Side-chain swaps in a nanobody designed against ClpS

The target was the bacterial ATP-dependent Clp protease adapter protein ClpS: MTEEKSNQQVQTDVEIKEPSRYNVLFMNDDYTPIDFVQSLLVDIFYHKPDDSEELAKLIHEKGKAIVGTYTYEVAEQKSIESTTMARSAGHPLQVTIEQE

The starting nanobody, numbered sequentially along its chain, was: QVQLVESGGGLVQAGGSLRLSCAVSGRTISTDAVGWFRQAPGKEREFVATILGRTDATLYADSVKGRFTISRDTAKNMVFLQMNSLKIEDTALYYCAVWVLDRDSSSGGLRLYEYWGQGTQVTVSS

In silico complex, binder last:
């Protein structure tokens, strides 16, 4: 329970700086089917089916939504996976990344 | 000014092999994701293979797994697709692609930019 932190980096509740986090966003478009978006959210981002349905609705309603938050390298990989799957299915889905 | 030029397509008999090349100019591709897609007559463009940028992990469509191998040569700034055990259904226009994660000037965030070549025709005959 008691934290034994040195005064150099670990004294009390001083927050250790974490690596930068990056939000992956799906952008709404008029062509990508909602059920395809849901499948990506489940298969690539590991959302539960009910959560993926809510996210897909949010993307439609707000024009975009955060679908996951990761380190830079993981955000890049998931964005590429999503984009390649969308293009293979003939969809123009746009994926963007922003720092949290 | 990223440009991609595919080559190496042609006519080949079923069971044969071809090696496609993609020359990239305007950018060094050592950490970018690169890949191949194809489009058969009357069909949608489909994913074939990708090398993910930072990990060099490879992904393949199920229809080509075990027969096709994607690779790159960073010294030559080239991407390759070795196609073995070709089937008639592999007949298609094959496109090289590069994905670049770079700053989006309109938003200040990052965007995944994509660049495509013009394609090279592969025709597999019986």
């Amino acid at each position: 329970m008691t934290e034994e932190k040195s005064n150099q980096q670990v004294q009390t509740d001083v927050e250790i700086k974490e690596p930068s986090r990056y939000n992956v966003l799906f952008m709404n478009d008029d062509y990508t089917p909602i059920d395809f978006v849901q499948s990506l959210l489940v298969d690539i981002f590991y959302h539960k089916p009910d959560d993926s349905e809510e996210l897909a609705k949010l993307i439609h309603e707000k024009g975009k939504a955060i679908v996951g938050t990761y380190t830079y390298e993981v955000a890049e990989q998931k964005s590429i996976e999503s984009t390649t799957m969308a293009r293979s299915a003939g969809h123009p889905l746009q994926v963007t990344i922003e720092q949290e | 000014q990223v440009q991609l030029v595919e080559s190496g397509g042609g006519l080949v008999q079923a069971g044969g092999s071809l090696r496609l090349s993609c020359a990239v100019s305007g950018r060094t591709i050592s950490t970018d994701a690169v890949g191949w897609f194809r489009q058969a007559p009357g069909k949608e463009r489909e994913f074939v293979a990708t090398i993910l940028g930072r990990t060099d992990a490879t992904l393949y469509a199920d229809s080509v797994k075990g027969r096709f191998t994607i690779s790159r040569d960073t010294a030559k700034n080239m991407v390759f697709l070795q196609m073995n055990s070709l089937k008639i259904e592999d007949t298609a226009l094959y496109y090289c692609a590069v994905w670049v994660l770079d700053r989006d000037s309109s938003s200040g965030g990052l965007r995944l930019y994509e660049y495509w070549g013009q394609g090279t025709q592969v025709t597999v005959s019986s």

Every structure and every verdict that follows came from computer prediction, and no affinity was measured.

We begin in the binder's CDR2, with L52T. Predicted binding was about the same as for the starting design, our first baseline. Leu52 had rested against the target's helical residues Gln77 and Ile80, whereas the smaller threonine found no lasting partner. The binder's framework also lost contacts with the target's Met85 and Ser88. Those losses do not explain the level result, and the baseline stayed.

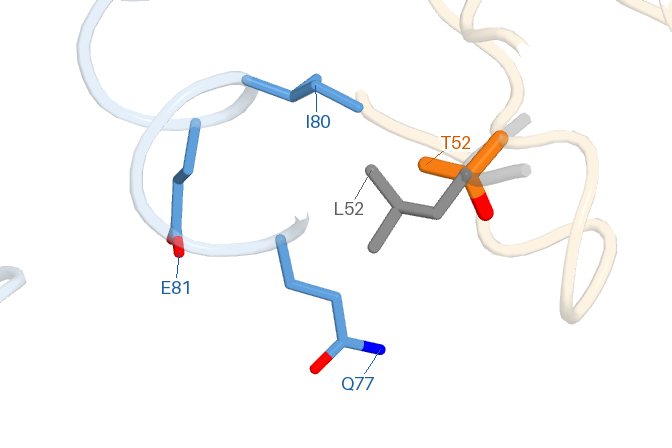
L52T beside the target's Gln77, Ile80 and Glu81, with the old side chain gray, the new one orange and target residues blue. Dashes in these pictures mark polar contacts in a single prediction; the discussion ignores those that don't recur across predictions.

Round two paired R54K in CDR2 with E114H in CDR3, and the result was a far poorer predicted binder. The binder's Arg54 had lain against the target's Tyr72 and Glu73 and formed a salt bridge with Glu76, while the binder's Glu114 had bridged to the target's Arg87. The variant could not be placed reliably on ClpS. Lysine keeps its charge and histidine gives up the acid, so I would suspect position 114, though the swaps were not separated.

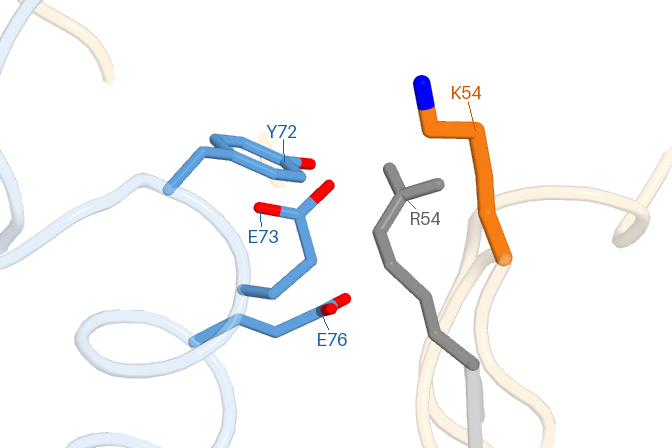
R54K with the target's Tyr72, Glu73 and Glu76.

Next came G53S in CDR2 and R111Y in CDR3, which together left predicted binding essentially unchanged. Glycine had made no stable contact, but serine offered a hydrogen bond to the target's Glu76. Arg111 had only grazed the target's Gln94, and tyrosine lay against Thr96 on that same strand. Meanwhile, the binder's Leu112 lost touch with the target's Thr83. Gains and losses may have cancelled, and neither swap was kept.

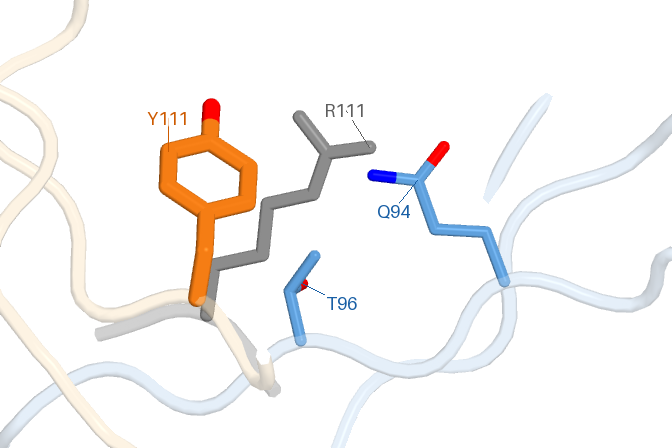
R111Y with the target's Gln94 and Thr96.

With R54M and L112M, the nanobody was predicted to bind about as well as the baseline. In CDR3, Met112 covered the target's Ser79, Ile80 and Thr83 just as leucine had, as one might expect of a similarly sized hydrophobic residue. Met54 merely brushed the target's Glu76, and some framework contacts slipped. Notice that the salt bridge from position 54 disappeared at no evident cost.

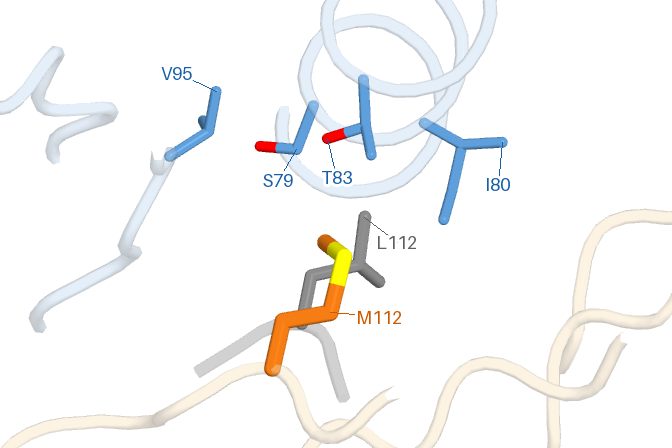
L112M with the target's Ser79, Ile80, Thr83 and Val95.

Round five added positive charge through T31R in CDR1 and T58K in CDR2. The pair was computed to be neutral. Neither threonine had held a steady contact with ClpS; afterwards, Arg31 only skimmed the target's Glu76 and Lys58 remained unengaged. These charges probably sat too far out to matter.

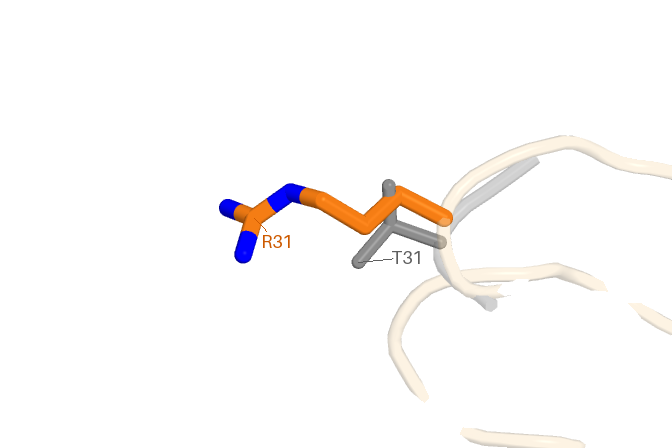
T31R, with no target residue near enough to be drawn.

Then R54P was tried alone, and predicted binding hardly moved. Proline gave up the arginine's contacts with the target's Tyr72 and Glu73, along with the salt bridge, retaining just a glancing touch on Glu76. The binder's Phe47 also left the target's Met85. Taken with the methionine result, this suggested that Arg54 was dispensable, although it stayed in the baseline.

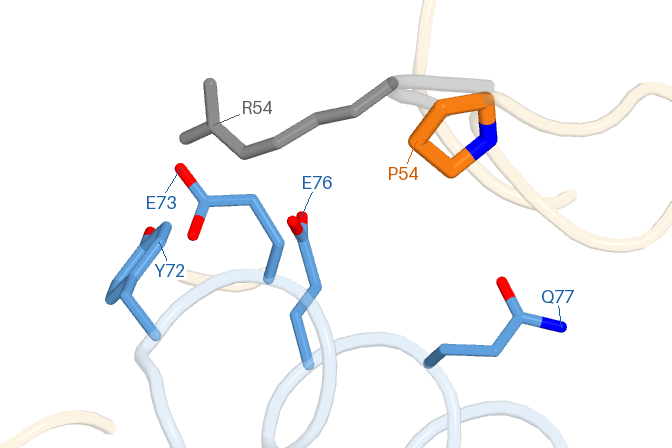
R54P with the target's Tyr72, Glu73, Glu76 and Gln77.

In round seven, the CDR3 swaps L110D and R111G were together computed to be unfavorable. Leu110 had nestled against the target's Tyr72 and Ile97 and made a backbone-to-backbone hydrogen bond with Ile97, while Arg111 had lightly touched Gln94. No dependable binding geometry emerged for the variant. Aspartate would put a charge against hydrophobic surface, and glycine could loosen the loop, so either might have been responsible.

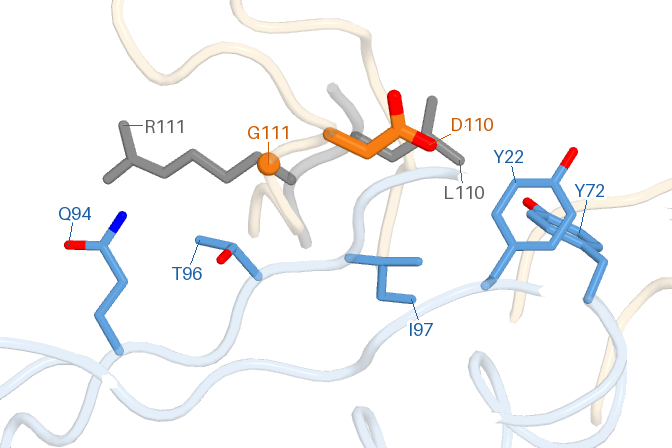
L110D and R111G with the target's Tyr22, Tyr72, Gln94, Thr96 and Ile97.

Back in CDR2, T50V with L52F gave a better predicted binder. Phe52 kept the leucine's contacts with the target's Gln77 and Ile80 and reached Glu81 as well, and the binder's Arg54 settled against the target's Glu76. Thr50 had scarcely touched the target's Thr84, and Val50 had no regular partner. The broader ring plausibly covered the helix better, but valine could have helped by shaping the loop. Both swaps entered the baseline.

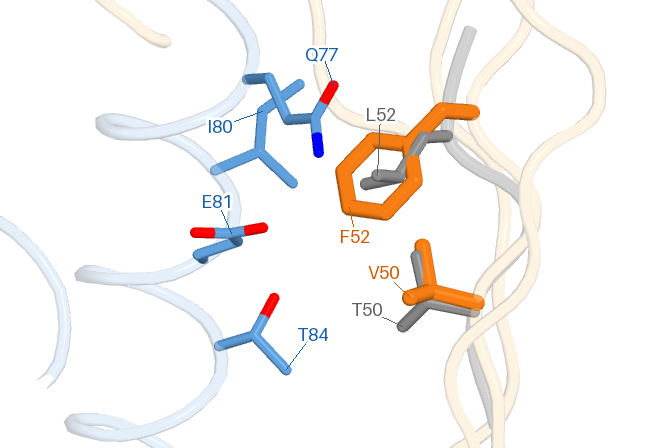
L52F and T50V with the target's Gln77, Ile80, Glu81 and Thr84.

Round nine combined F52H and E114Y, and predicted binding was much weaker. Phe52 had spanned the target's Gln77, Ile80 and Glu81, and Glu114 had both leaned on Arg87 and paired with its charge. The variant's position on ClpS was too uncertain to read new contacts. Histidine made position 52 more polar, which might have hurt, but once again a large drop accompanied removal of the acid at 114.

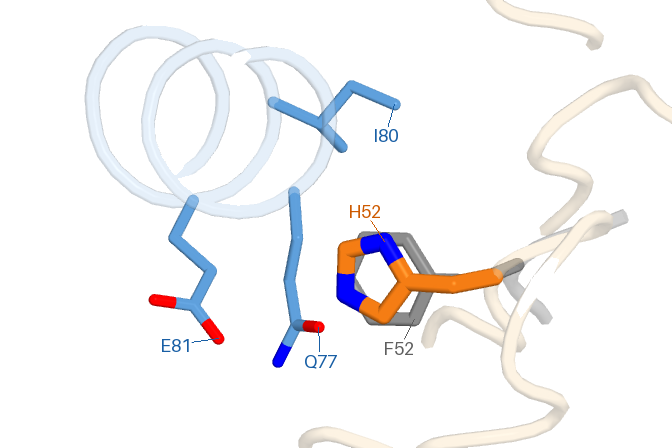
F52H with the target's Gln77, Ile80 and Glu81.

F52Y by itself was predicted to bind neither better nor worse. Tyrosine met the same target residues as phenylalanine, Gln77, Ile80 and Glu81, so there was apparently room for its hydroxyl. Elsewhere, the binder's Phe47 lost the target's Thr84 and Met85, and the binder's Arg54 no longer pressed against Glu76. Phenylalanine remained in the baseline.

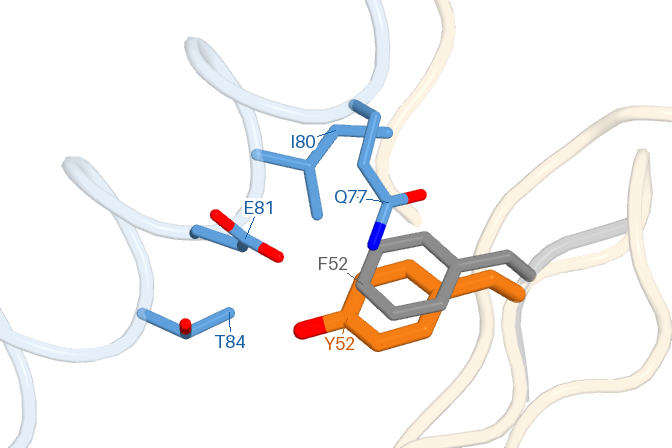
F52Y with the target's Gln77, Ile80, Glu81 and Thr84.

Round eleven shortened CDR3 side chains through W99F and E114D, a combination computed to be favorable. In the baseline, Trp99 had contacted the target's Ile80; Phe99 reached Thr83 and Thr84 too. Asp114 preserved the salt bridge to the target's Arg87. Along the target's strand, the binder's Arg111 now hydrogen-bonded to Gln94 and lay over Thr96, and its Leu112 made a backbone-to-backbone hydrogen bond with Val95. Some framework contact with the helix was lost. Perhaps the smaller side chains let CDR3 sit closer, though neither can take sole credit. Both were carried forward.

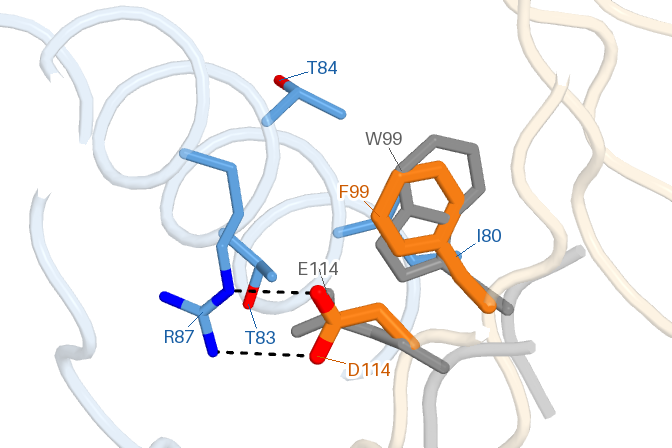
W99F and E114D with the target's Ile80, Thr83, Thr84 and Arg87.

When F99L was combined with R111G, the nanobody was predicted to bind far worse. The swaps removed the ring that had covered the target's Ile80, Thr83 and Thr84, and the side chain that had engaged Gln94 and Thr96. No trustworthy arrangement of the complex came out. The hold on helix and strand may have weakened together, so this round did not tell us whether leucine alone would serve.

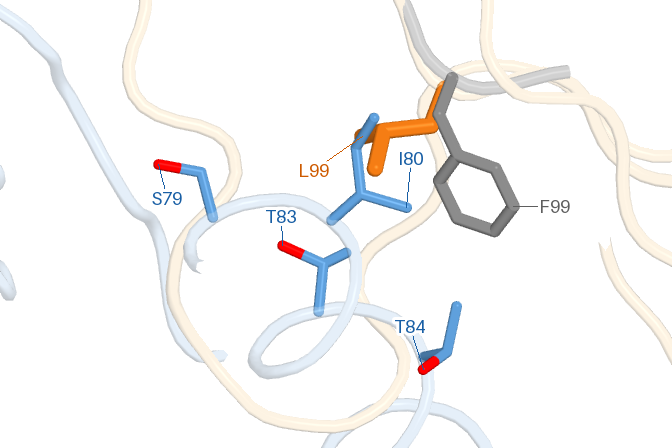
F99L, with the variant laid onto the earlier design's pose, beside the target's Ser79, Ile80, Thr83 and Thr84.

The CDR3 pair D104Y and L110R made a much poorer predicted binder. Tyr104 rested on the target's Thr96, which aspartate had only brushed, and the binder's Arg111 gained packing against the target's Gln94. Arg110 kept the backbone hydrogen bond to the target's Ile97 but lost the leucine's contact with Tyr72. As with aspartate earlier, a charge may have been a poor substitute for leucine here, although Tyr104 could also have been at fault.

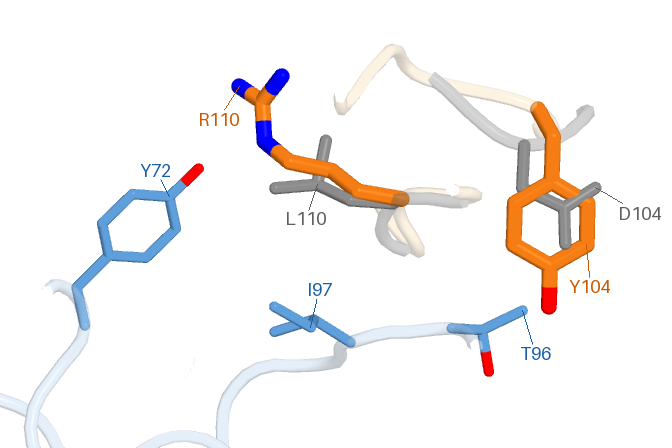
L110R and D104Y with the target's Tyr72, Thr96 and Ile97.

In round fourteen G53S returned, this time alone, and predicted binding was stronger. Where glycine had no steady partner, serine hydrogen-bonded to the target's Glu76 through both backbone and side chain. The binder's Phe52 also gained contact with Glu76, its Asp114 with Thr83, and its framework Arg45 with Thr84, while its Ala33 and Phe47 lost contacts. A small donor seemed to suit this acidic spot. The earlier neutral result had involved R111Y and a different baseline, either of which could have masked the benefit. Ser53 joined the baseline.

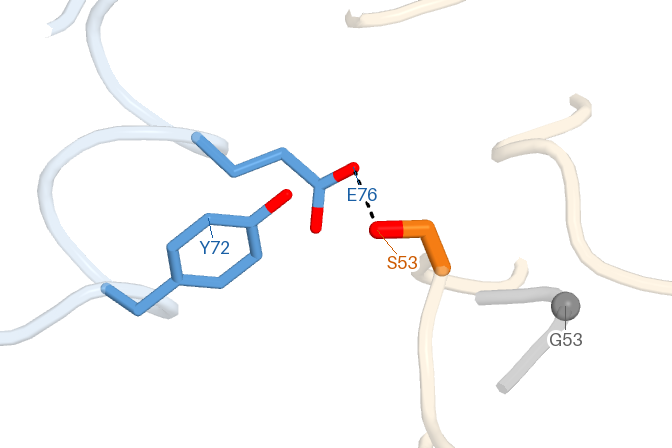
G53S, with the old binder laid onto the new pose, beside the target's Tyr72 and Glu76.

R111S, another single swap, was computed to be unfavorable. Arginine had hydrogen-bonded to the target's Gln94 and stretched across Gln94 and Thr96, whereas serine only grazed those residues and Val95. The binder's Leu112 gained a backbone hydrogen bond to the target's Gln94, and its Arg45 lost Thr84. Serine was probably too short to cover the strand, a reading consistent with both glycine variants.

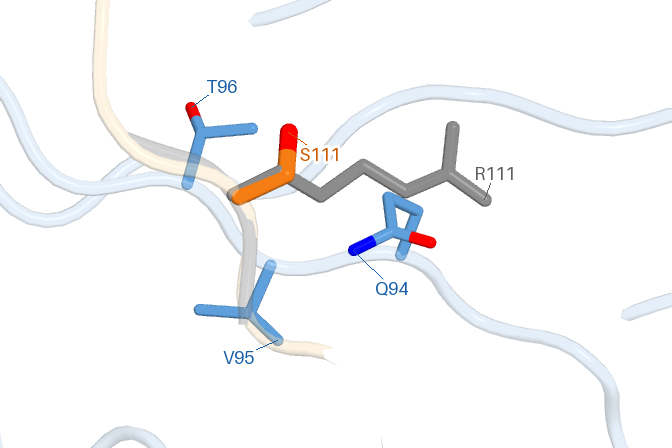
R111S with the target's Gln94, Val95 and Thr96.

With V50T and R111Y, predicted binding was far weaker. Yet Tyr111 reproduced the arginine's hydrogen bond and packing on the target's Gln94 and Thr96, and Thr50 gave up only a faint touch on Ile80. Further away, the binder's Arg45 lost the target's Thr84 and Ser88, and its Ser53 lost the backbone hydrogen bond to Glu76. The local contacts did not explain so large a drop, and neither swap could be singled out. The baseline held.

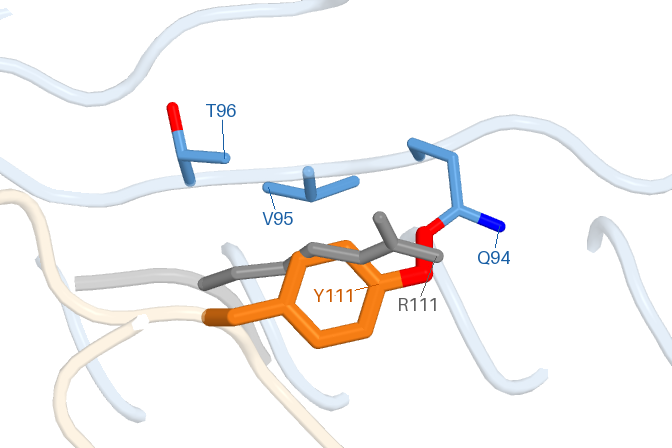
R111Y with the target's Gln94, Val95 and Thr96.

The best design overall was therefore the one from round fourteen, carrying T50V, L52F, G53S, W99F and E114D. It was a far better predicted binder than the start, with a confidently modelled interface.

Its sequence was: QVQLVESGGGLVQAGGSLRLSCAVSGRTISTDAVGWFRQAPGKEREFVAVIFSRTDATLYADSVKGRFTISRDTAKNMVFLQMNSLKIEDTALYYCAVFVLDRDSSSGGLRLYDYWGQGTQVTVSS

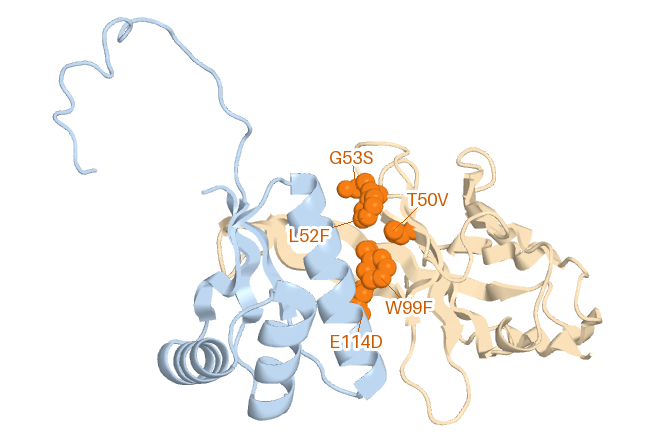
The whole final complex, with the target pale blue, the binder pale orange and side chains that differ from the start as orange spheres.

So what did ClpS want from a binder? On its helical face, the predictions favored phenylalanine or tyrosine at binder position 52, against the target's Glu76 and Gln77, and a small hydrogen-bond donor, serine, at 53 for Glu76. They favored phenylalanine at 99 over the target's Ile80 and an acid at 114 opposite Arg87, with aspartate in the best design. Phe52 arrived with Val50, and Phe99 with Asp114, so those preferences are best taken as pairs.

Where helix met strand, the favored design kept hydrophobic side chains: Leu101 against the target's Tyr72, Glu76 and Ile97, and Leu112 against Ser79, Ile80 and Thr83, where methionine was also tolerated. Backbone hydrogen bonds from binder positions 110 and 112 held the target's Ile97 and Val95, and the long side chain of Arg111 covered Gln94 and Thr96.

The predictions argued against a short residue at 111 and, less certainly because the evidence came from paired swaps, against a charge at 110, losing the acid at 114, or undoing Val50 while placing tyrosine at 111. Extra positive charge at 31 and 58 brought no predicted gain, and the salt bridge from position 54 appeared optional.